The binder covers a surface of a DUF3240 domain-containing protein from Halothiobacillus that is built from an acid-rich helix, a second helical stretch and the loop that follows it. Carboxylates, a small hydrophobic patch and exposed backbone lie side by side there. The binder is a 75-residue helical minibinder. All structures here are computed, and so is every verdict on whether an edit helps, harms or leaves binding alone; nothing is measured.

Target sequence: MTPNAVRLDLISPRELEADLTDWLTEHQPEAPLLVTHVNGHNDASRPMTIAEQVAGTLPLIRLSLTTNEETARRLLASLATDYAGSGVRWSMWPVETGRV

Starting binder: SLVEEIEELAGNPEEAAEIARRNFEEIIREILGEEGARELEKEPLIIRVLRNKAENGHAEAMVRMLERFKRRLAQ

Here is the predicted structure of the unmutated complex.
Amino acid sequence: MTPNAVRLDLISPRELEADLTDWLTEHQPEAPLLVTHVNGHNDASRPMTIAEQVAGTLPLIRLSLTTNEETARRLLASLATDYAGSGVRWSMWPVETGRV
Amino acid sequence: SLVEEIEELAGNPEEAAEIARRNFEEIIREILGEEGARELEKEPLIIRVLRNKAENGHAEAMVRMLERFKRRLAQ
Repeated sequence: MTPNAVRLDLISPRELEADLTDWLTEHQPEAPLLVTHVNGHNDASRPMTIAEQVAGTLPLIRLSLTTNEETARRLLASLATDYAGSGVRWSMWPVETGRV
Repeated sequence: SLVEEIEELAGNPEEAAEIARRNFEEIIREILGEEGARELEKEPLIIRVLRNKAENGHAEAMVRMLERFKRRLAQ
């Protein structure tokens, strides 16, 4: 049972998937990581290519992990430094979590 | 090497960032070689993230990111 458990989502341009996944593993080697490929609408994370402008979407990924709030806050501070200007966004919310 | 010079200035983040920015392309060529640097030129978002690391004095993180890129090219 993790007290003060939070779900942390990172939304990133797809080009950064490999590097951001490795970065997360370096910072949180024990935390399971979920990766979801998504298409962003009305997203301004980076300039769109001509093909993306025609399609009307930006290829993105969502990286999700569950941890405690203190750890998540430290991770976000490192993210802000290491990925400034990258277009990576984050959301965090409290969760009740468990395993069967 | 340029990586060693930047690491010796790790205690001075503003100076390290300035030196890393000034030598940015040389560091890339040192790690990736000429062919790897050409492949990196095709990735503007990765270049932007690398520049931000250099400007914030995180030269070791920049080196690790370049090494990850190098490994992906070898595959």

At the start, Leu45 and Val49 of the binder's fourth helix rest on the patch around target Leu16, while binder Arg48, Asn52 and Lys53 hydrogen-bond to the backbone of target Gly85, Ala84 and Asp82, respectively. The binder's fifth helix faces the acidic helix, and its His58, in the loop between, lies against target Thr81.

## Variant 1: K53L and R68H

With K53L and R68H, the binder is predicted to be far looser than the starting design. Binder Lys53 had bonded to the backbone of target Asp82, which leucine's side chain cannot do. Binder Arg68 had formed salt bridges with target Asp19 and Glu26 and leaned on Asp22; histidine is shorter and mostly uncharged. No reliable bound arrangement emerges, and either loss could be responsible.

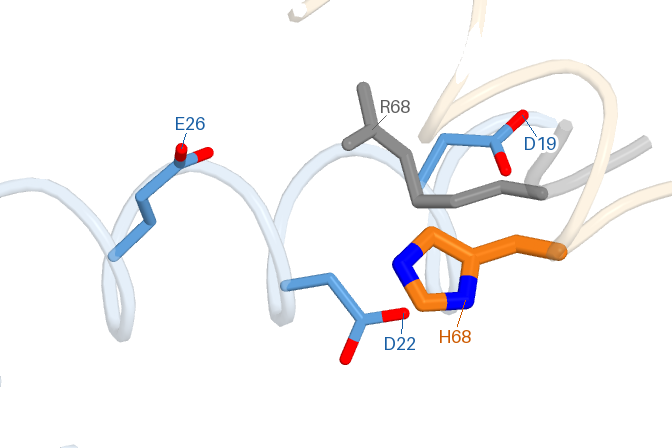
R68H near target Asp19, Asp22 and Glu26, with the old side chain in gray, the new one in orange and target residues in blue. Here and below, any dashes link polar atoms that lie close in one sampled model; the text goes by what most predictions agree on, which may be fewer bonds.

## Variant 2: K53I and R68E

Modelling suggests that K53I with R68E severely hinders recognition of the target. Isoleucine likewise offers no hydrogen bond to target Asp82, and glutamate brings negative charge to the carboxylates of target Asp19, Asp22 and Glu26. Repulsion is plausible, but the binder's placement is too uncertain to show it. The starting design stays.

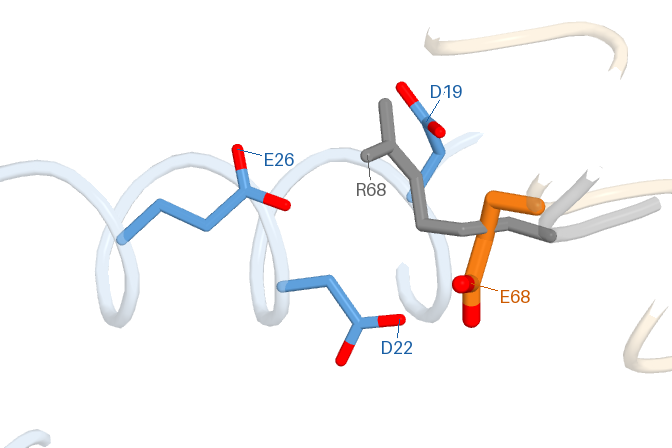
R68E, laid onto the earlier design's pose, with target Asp19, Asp22 and Glu26.

## Variant 3: V49T and N52S

For V49T and N52S, predicted affinity is compromised, and the edits are dropped. Threonine keeps valine's shape but puts a hydroxyl where binder Val49 had nestled against target Leu16, Tyr83 and Ser86. Serine may be too short to repeat the bond from binder Asn52 to the backbone of target Ala84. Both explanations are inferences, since the variant has no dependable pose.

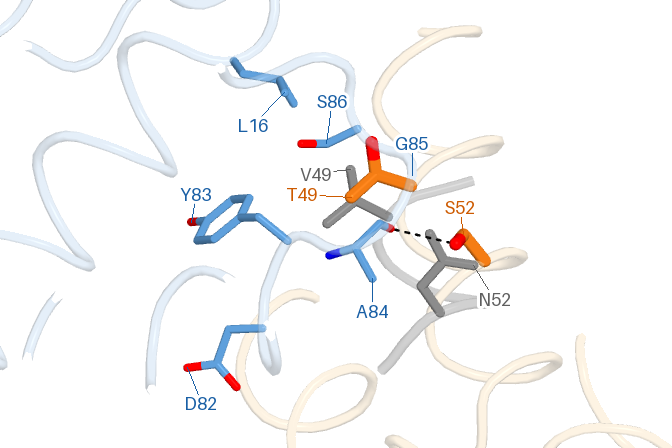
V49T and N52S beside target Leu16 and the stretch from Asp82 to Ser86.

## Variant 4: R21K and M62A

The takeaway for R21K and M62A is that computed binding holds about steady. These positions, in the binder's second and fifth helices, make no lasting contact with the target before or after. The bond from binder Arg48 to target Gly85 disappears at no evident cost, which suggests it is dispensable. Neither edit is kept.

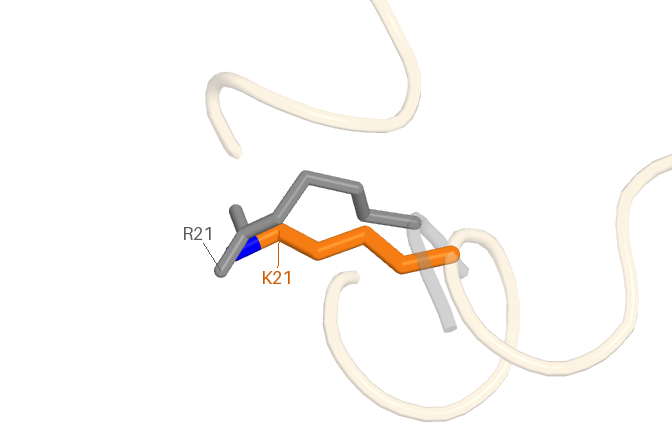
R21K, with no target residue close enough to be drawn.

## Variant 5: E43Q and V49I

When it comes to E43Q and V49I, predicted binding gets much better. Binder Gln43, in a loop, just grazes target Glu15, where the glutamate had no steady contact, so removing its charge may ease repulsion from this acidic surface. Binder Ile49 stays on target Leu16 and Ser86, though it loses valine's contact with Tyr83, and its extra carbon may fill the patch more snugly. The contacts alone do not explain so large a gain or divide it between the edits. Both carry forward in the new best design so far.

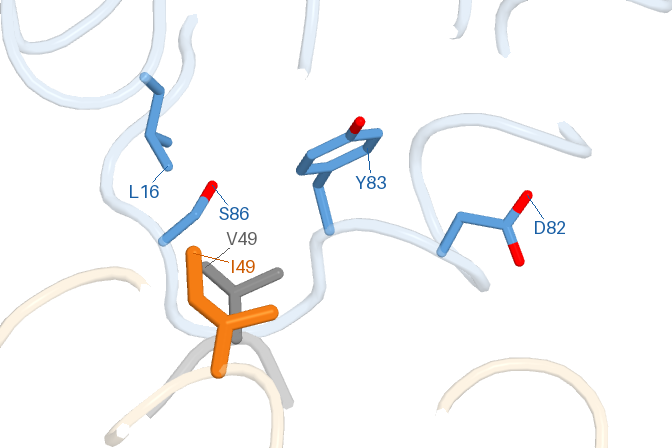
V49I among target Leu16, Asp82, Tyr83 and Ser86.

## Variant 6: R48H and K53R

R48H with K53R is predicted to leave the binder looser than the best design so far. Binder His48 hydrogen-bonds to the backbone of target Gly85, which the arginine only brushed. Binder Arg53 keeps the bond to the backbone of target Asp82 and also presses against that residue. The contacts look richer and so do not account for the decline. Both edits are discarded.

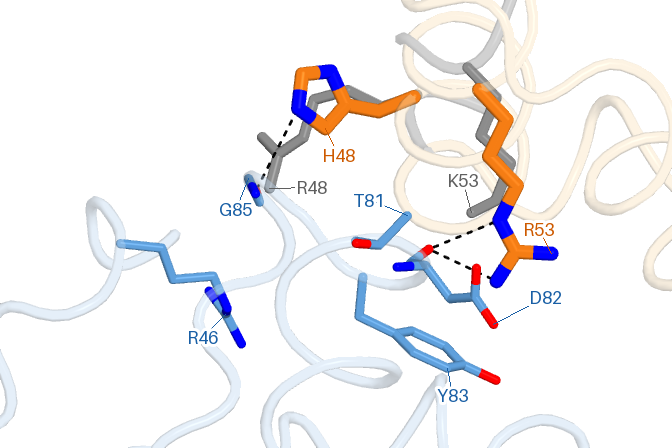
K53R and R48H with target Arg46, Thr81, Asp82, Tyr83 and Gly85.

## Variant 7: K53L, R68H and R72E

The modelling indicates that K53L, R68H and R72E together greatly hinder recognition. The first two again remove the binder's bond to target Asp82 and its salt bridges to Asp19 and Glu26. The third reverses the charge of binder Arg72, which in the best design so far pairs with target Asp19 and Asp22. No trustworthy complex results, and the set is dropped. Since the first two edits already fared badly together, this says little about position 72.

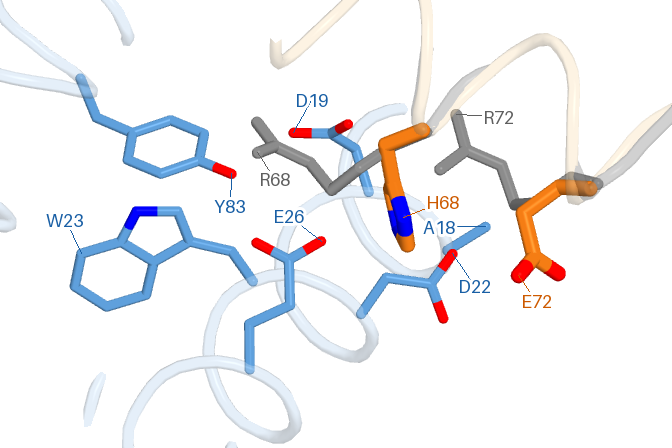
R68H and R72E, laid onto the earlier design's pose, with target Ala18, Asp19, Asp22, Trp23, Glu26 and Tyr83.

## Variant 8: M65L and R72A

Expected affinity is reduced with M65L and R72A. Binder Leu65 rests on target Asp19 as methionine did, but Ala72 gives up arginine's salt bridges to target Asp19 and Asp22 and its contact with Ala18. The binder shifts, and its fourth helix makes new contacts with target Tyr83, Gly85 and Ser86. Meanwhile binder Ile49 leaves Ser86, Lys53 loses its bond to target Asp82, and Arg68 its salt bridge to Asp19. The cost may lie in this rearrangement, which either edit could cause. Neither is kept.

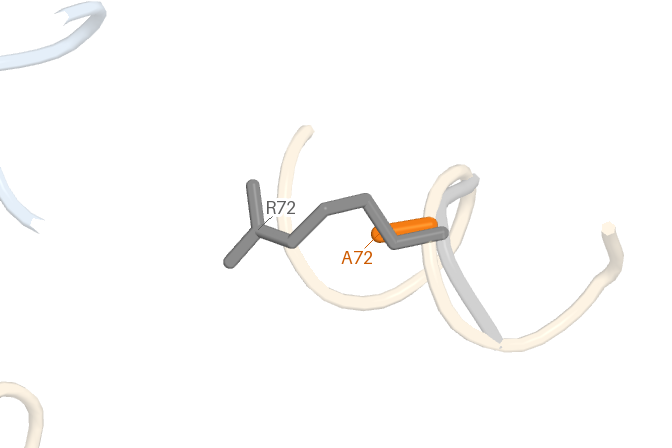
R72A, with the old binder laid onto the new pose and no target residue close enough to be drawn.

## Variant 9: R22E

The upshot for R22E is that predicted binding is essentially unchanged. This position on the binder's second helix has no steady target contact as either residue. Even a charge reversal seems to matter little away from the interface, and the edit is not adopted.

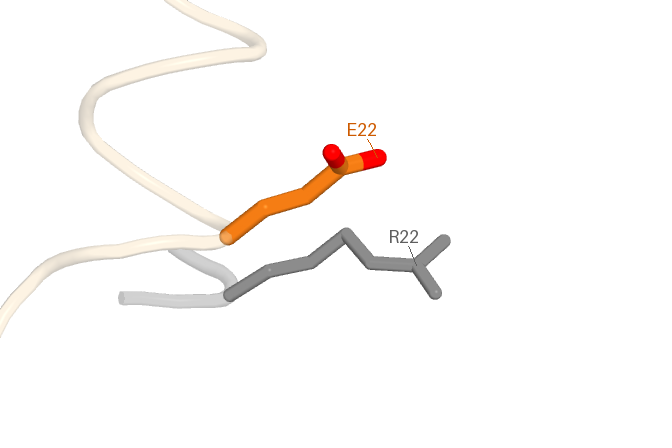
R22E, with no target residue near enough to be drawn.

## Variant 10: E67R

As for E67R, modelled binding stays about where it was. Neither side chain at this fifth-helix position holds on to the target. Elsewhere, binder Arg64 gains a salt bridge to target Asp82, while binder Asn52 loses its bond to target Ala84, changes that may offset each other. The best design so far stands.

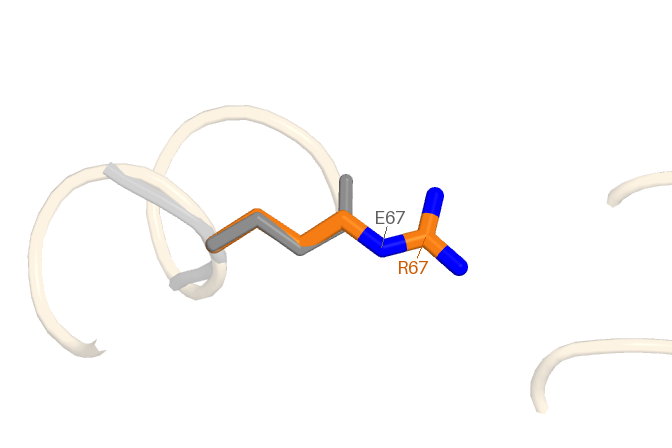
E67R, with no target residue within drawing range.

## Variant 11: A17G, E67R and R72N

With A17G, E67R and R72N, the binder is predicted to be tighter than the best design so far. None of the new residues touches the target steadily, so the salt bridges of binder Arg72 are gone. Binder Leu45, Arg48 and Ile49 gain contact with target Ser86, Gly85 and Tyr83, respectively. Binder Lys53 loses its backbone bond to target Asp82, and Arg68 loses its contact with Trp23 and its salt bridge to Glu26.

Better seating of the fourth helix might help, but similar gains accompanied the decline in variant 8, so the contacts leave the result unexplained. E67R alone was neutral, which points to the other edits or the combination. Arg72 is evidently not essential. All three edits carry forward.

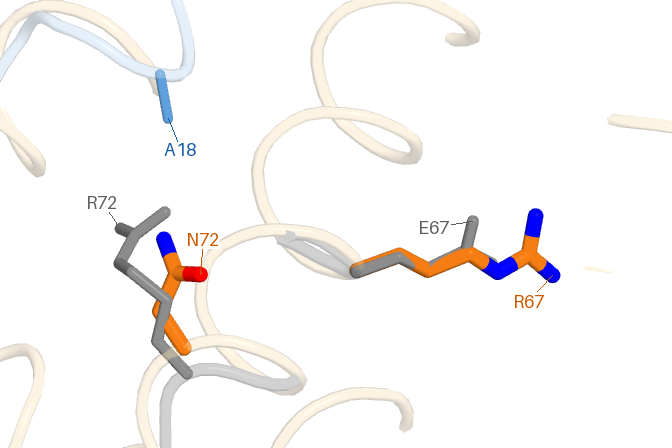
R72N and E67R, with the old binder laid onto the new pose and target Ala18 drawn.

## Variant 12: R48W, N52G and R68M

Modelling suggests that R48W, N52G and R68M sharply impair recognition, so they go no further. Tryptophan adds a bulky ring where binder Arg48 lay on target Gly85. Glycine removes the amide through which binder Asn52 bonded to the backbone of target Asp82 and Ala84, and may weaken the helix. Methionine is long but lacks the charge that paired binder Arg68 with target Asp19 and Asp22. The variant finds no convincing pose, and any of these edits could contribute.

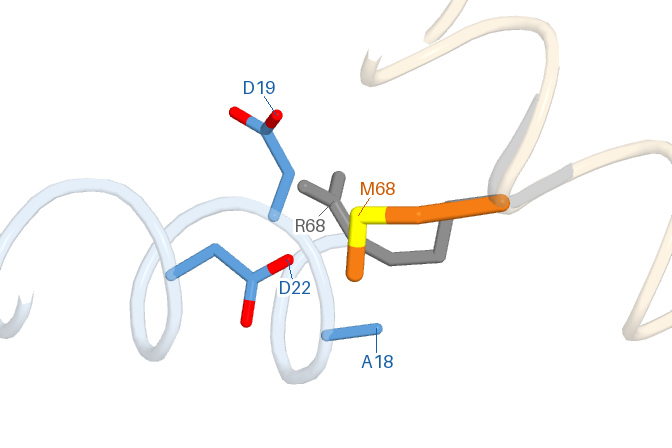
R68M, laid onto the earlier design's pose, with target Ala18, Asp19 and Asp22.

## Variant 13: R48V, R64N and M65F

Predicted affinity is badly compromised by R48V, R64N and M65F. Binder Val48 still lies on target Gly85, and Phe65 keeps methionine's contact with target Asp19 while reaching Leu16. Binder Asn64, however, loses arginine's salt bridge to target Glu26. Binder Leu45 picks up target Arg46, while Asn52 loses its hold on target Asp82 and Lys53 no longer packs there. Lost charge, or a ring that pushes the binder away from Asp82, could explain the drop. The edits are set aside.

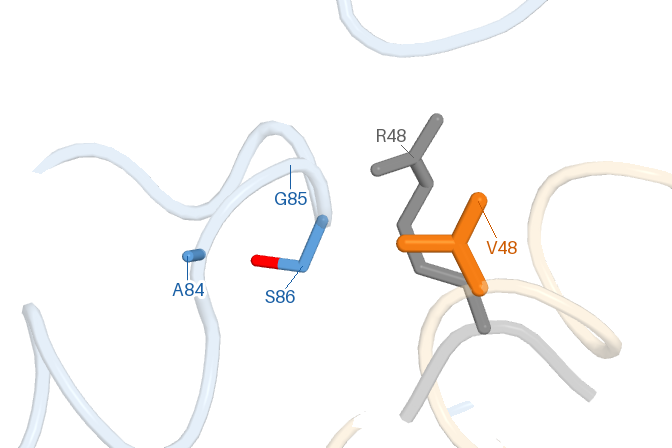
R48V beside target Ala84, Gly85 and Ser86.

## Variant 14: K53N

The takeaway for K53N is that predicted binding improves, and here the edit acts alone. In the best design so far, binder Lys53 forms salt bridges with target Asp19 and Asp82 and a hydrogen bond with Tyr83. Asparagine trades these for a bond to the backbone of Asp82, and the binder shifts. Its His58 now bonds to and rests on target Thr81, and its Ala61 meets Asp82, while Arg48 eases off target Gly85 and Asn52 leaves Asp82.

A short polar side chain may let this end of the binder settle closer while still satisfying the target backbone. That reading also fits the poorer variants carrying long arginine or nonpolar leucine and isoleucine here, though each had other edits. K53N is kept.

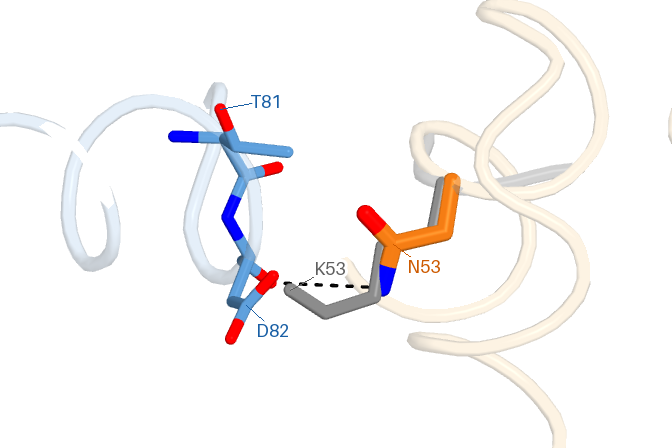
K53N, with the old binder laid onto the new pose, beside target Thr81 and Asp82.

## Variant 15: I49L, A61R and R71K

With I49L, A61R and R71K, computed binding gets much worse. Leucine moves the branch point of binder Ile49, which fitted against target Leu16, Tyr83 and Ser86. Arginine needs far more room than binder Ala61 occupied against target Asp82. Lysine keeps the charge of binder Arg71 but may not span target Asp22 and Glu26 as it did. Crowding at position 61 is a reasonable suspect, but with no credible pose the cause stays open. None is retained.

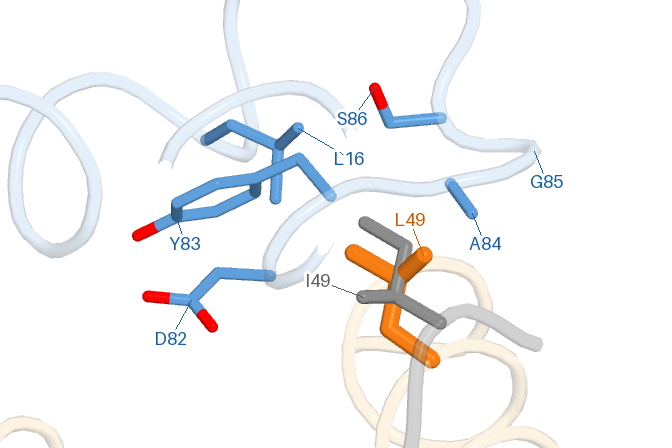
I49L near target Leu16 and the stretch from Asp82 to Ser86.

## Variant 16: R48K and R68K

R48K with R68K is predicted to make the binder far looser than the best design so far, despite preserving charge. Binder Arg48 only skims target Ser45, Arg46, Pro47 and Gly85. Binder Arg68, by contrast, lies along target Asp19, Asp22, Trp23 and Glu26, forming salt bridges with Asp19 and Glu26 and a hydrogen bond with Tyr83. The variant cannot be placed with confidence and is dropped. Position 68 is the likelier cause, since lysine lacks arginine's broad, flat hydrogen-bonding group, though the edits are not tested separately.

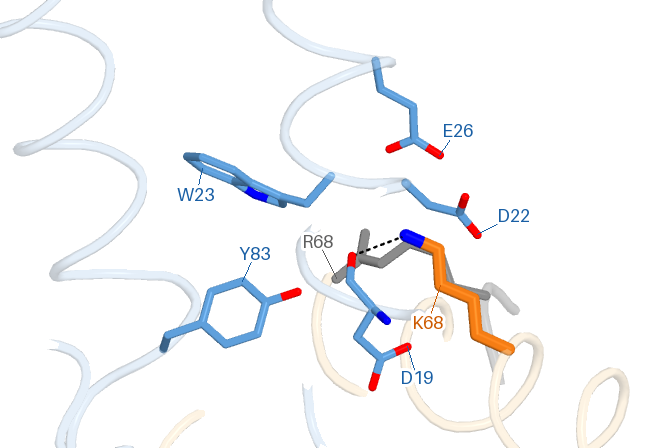
R68K with target Asp19, Asp22, Trp23, Glu26 and Tyr83.

## The resulting design

The best design overall is variant 14, which carries A17G, E43Q, V49I, K53N, E67R and R72N. It is predicted to bind far better than the start, with a confidently modelled interface.

Final binder: SLVEEIEELAGNPEEAGEIARRNFEEIIREILGEEGARELEKQPLIIRILRNNAENGHAEAMVRMLRRFKRNLAQ

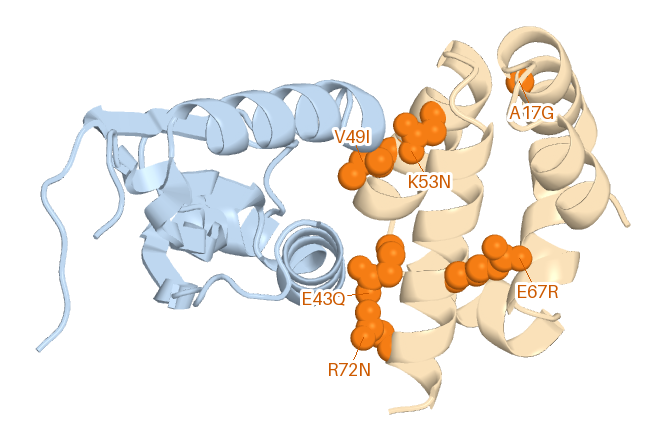
The whole final complex, with the target in pale blue, the binder in pale orange and the side chains that differ from the start as orange spheres.

## What this target wants

On the hydrophobic patch, the predictions favor aliphatic side chains: binder Leu45 against target Pro13, Glu15 and Leu16, and Ile49 against Leu16, Tyr83 and Ser86. Along the exposed backbone they favor compact polar groups, with binder Asn52, Asn53 and His58 bonding to target Ala84, Asp82 and Thr81, respectively. Asn53 is the one gain traced to a single edit. Nearby, the small binder Ala61 fits against target Asp82, and the flexible Met65 lies on Asp19 and Tyr83.

On the acidic helix, the predictions favor arginine at binder position 68, bridging target Asp19 and Glu26, supported by Arg71 on Asp22 and Glu26. Every variant that replaces Arg68 is predicted to bind far worse, although each carries other edits too. Positive charge is not needed everywhere: neutral Asn72 serves, and in the final model it hydrogen-bonds to target Asp22.

The computed results caution against replacing Arg68, even with lysine, and more tentatively against nonpolar residues at binder position 53, shortening 52, a polar residue at 49 and bulk at 61 or 65. The edits tried at binder positions 21, 22 and 62, which make no steady target contact, change little. Added contacts or salt bridges do not by themselves ensure better predicted binding here; how the two helices sit on the target appears to matter as well.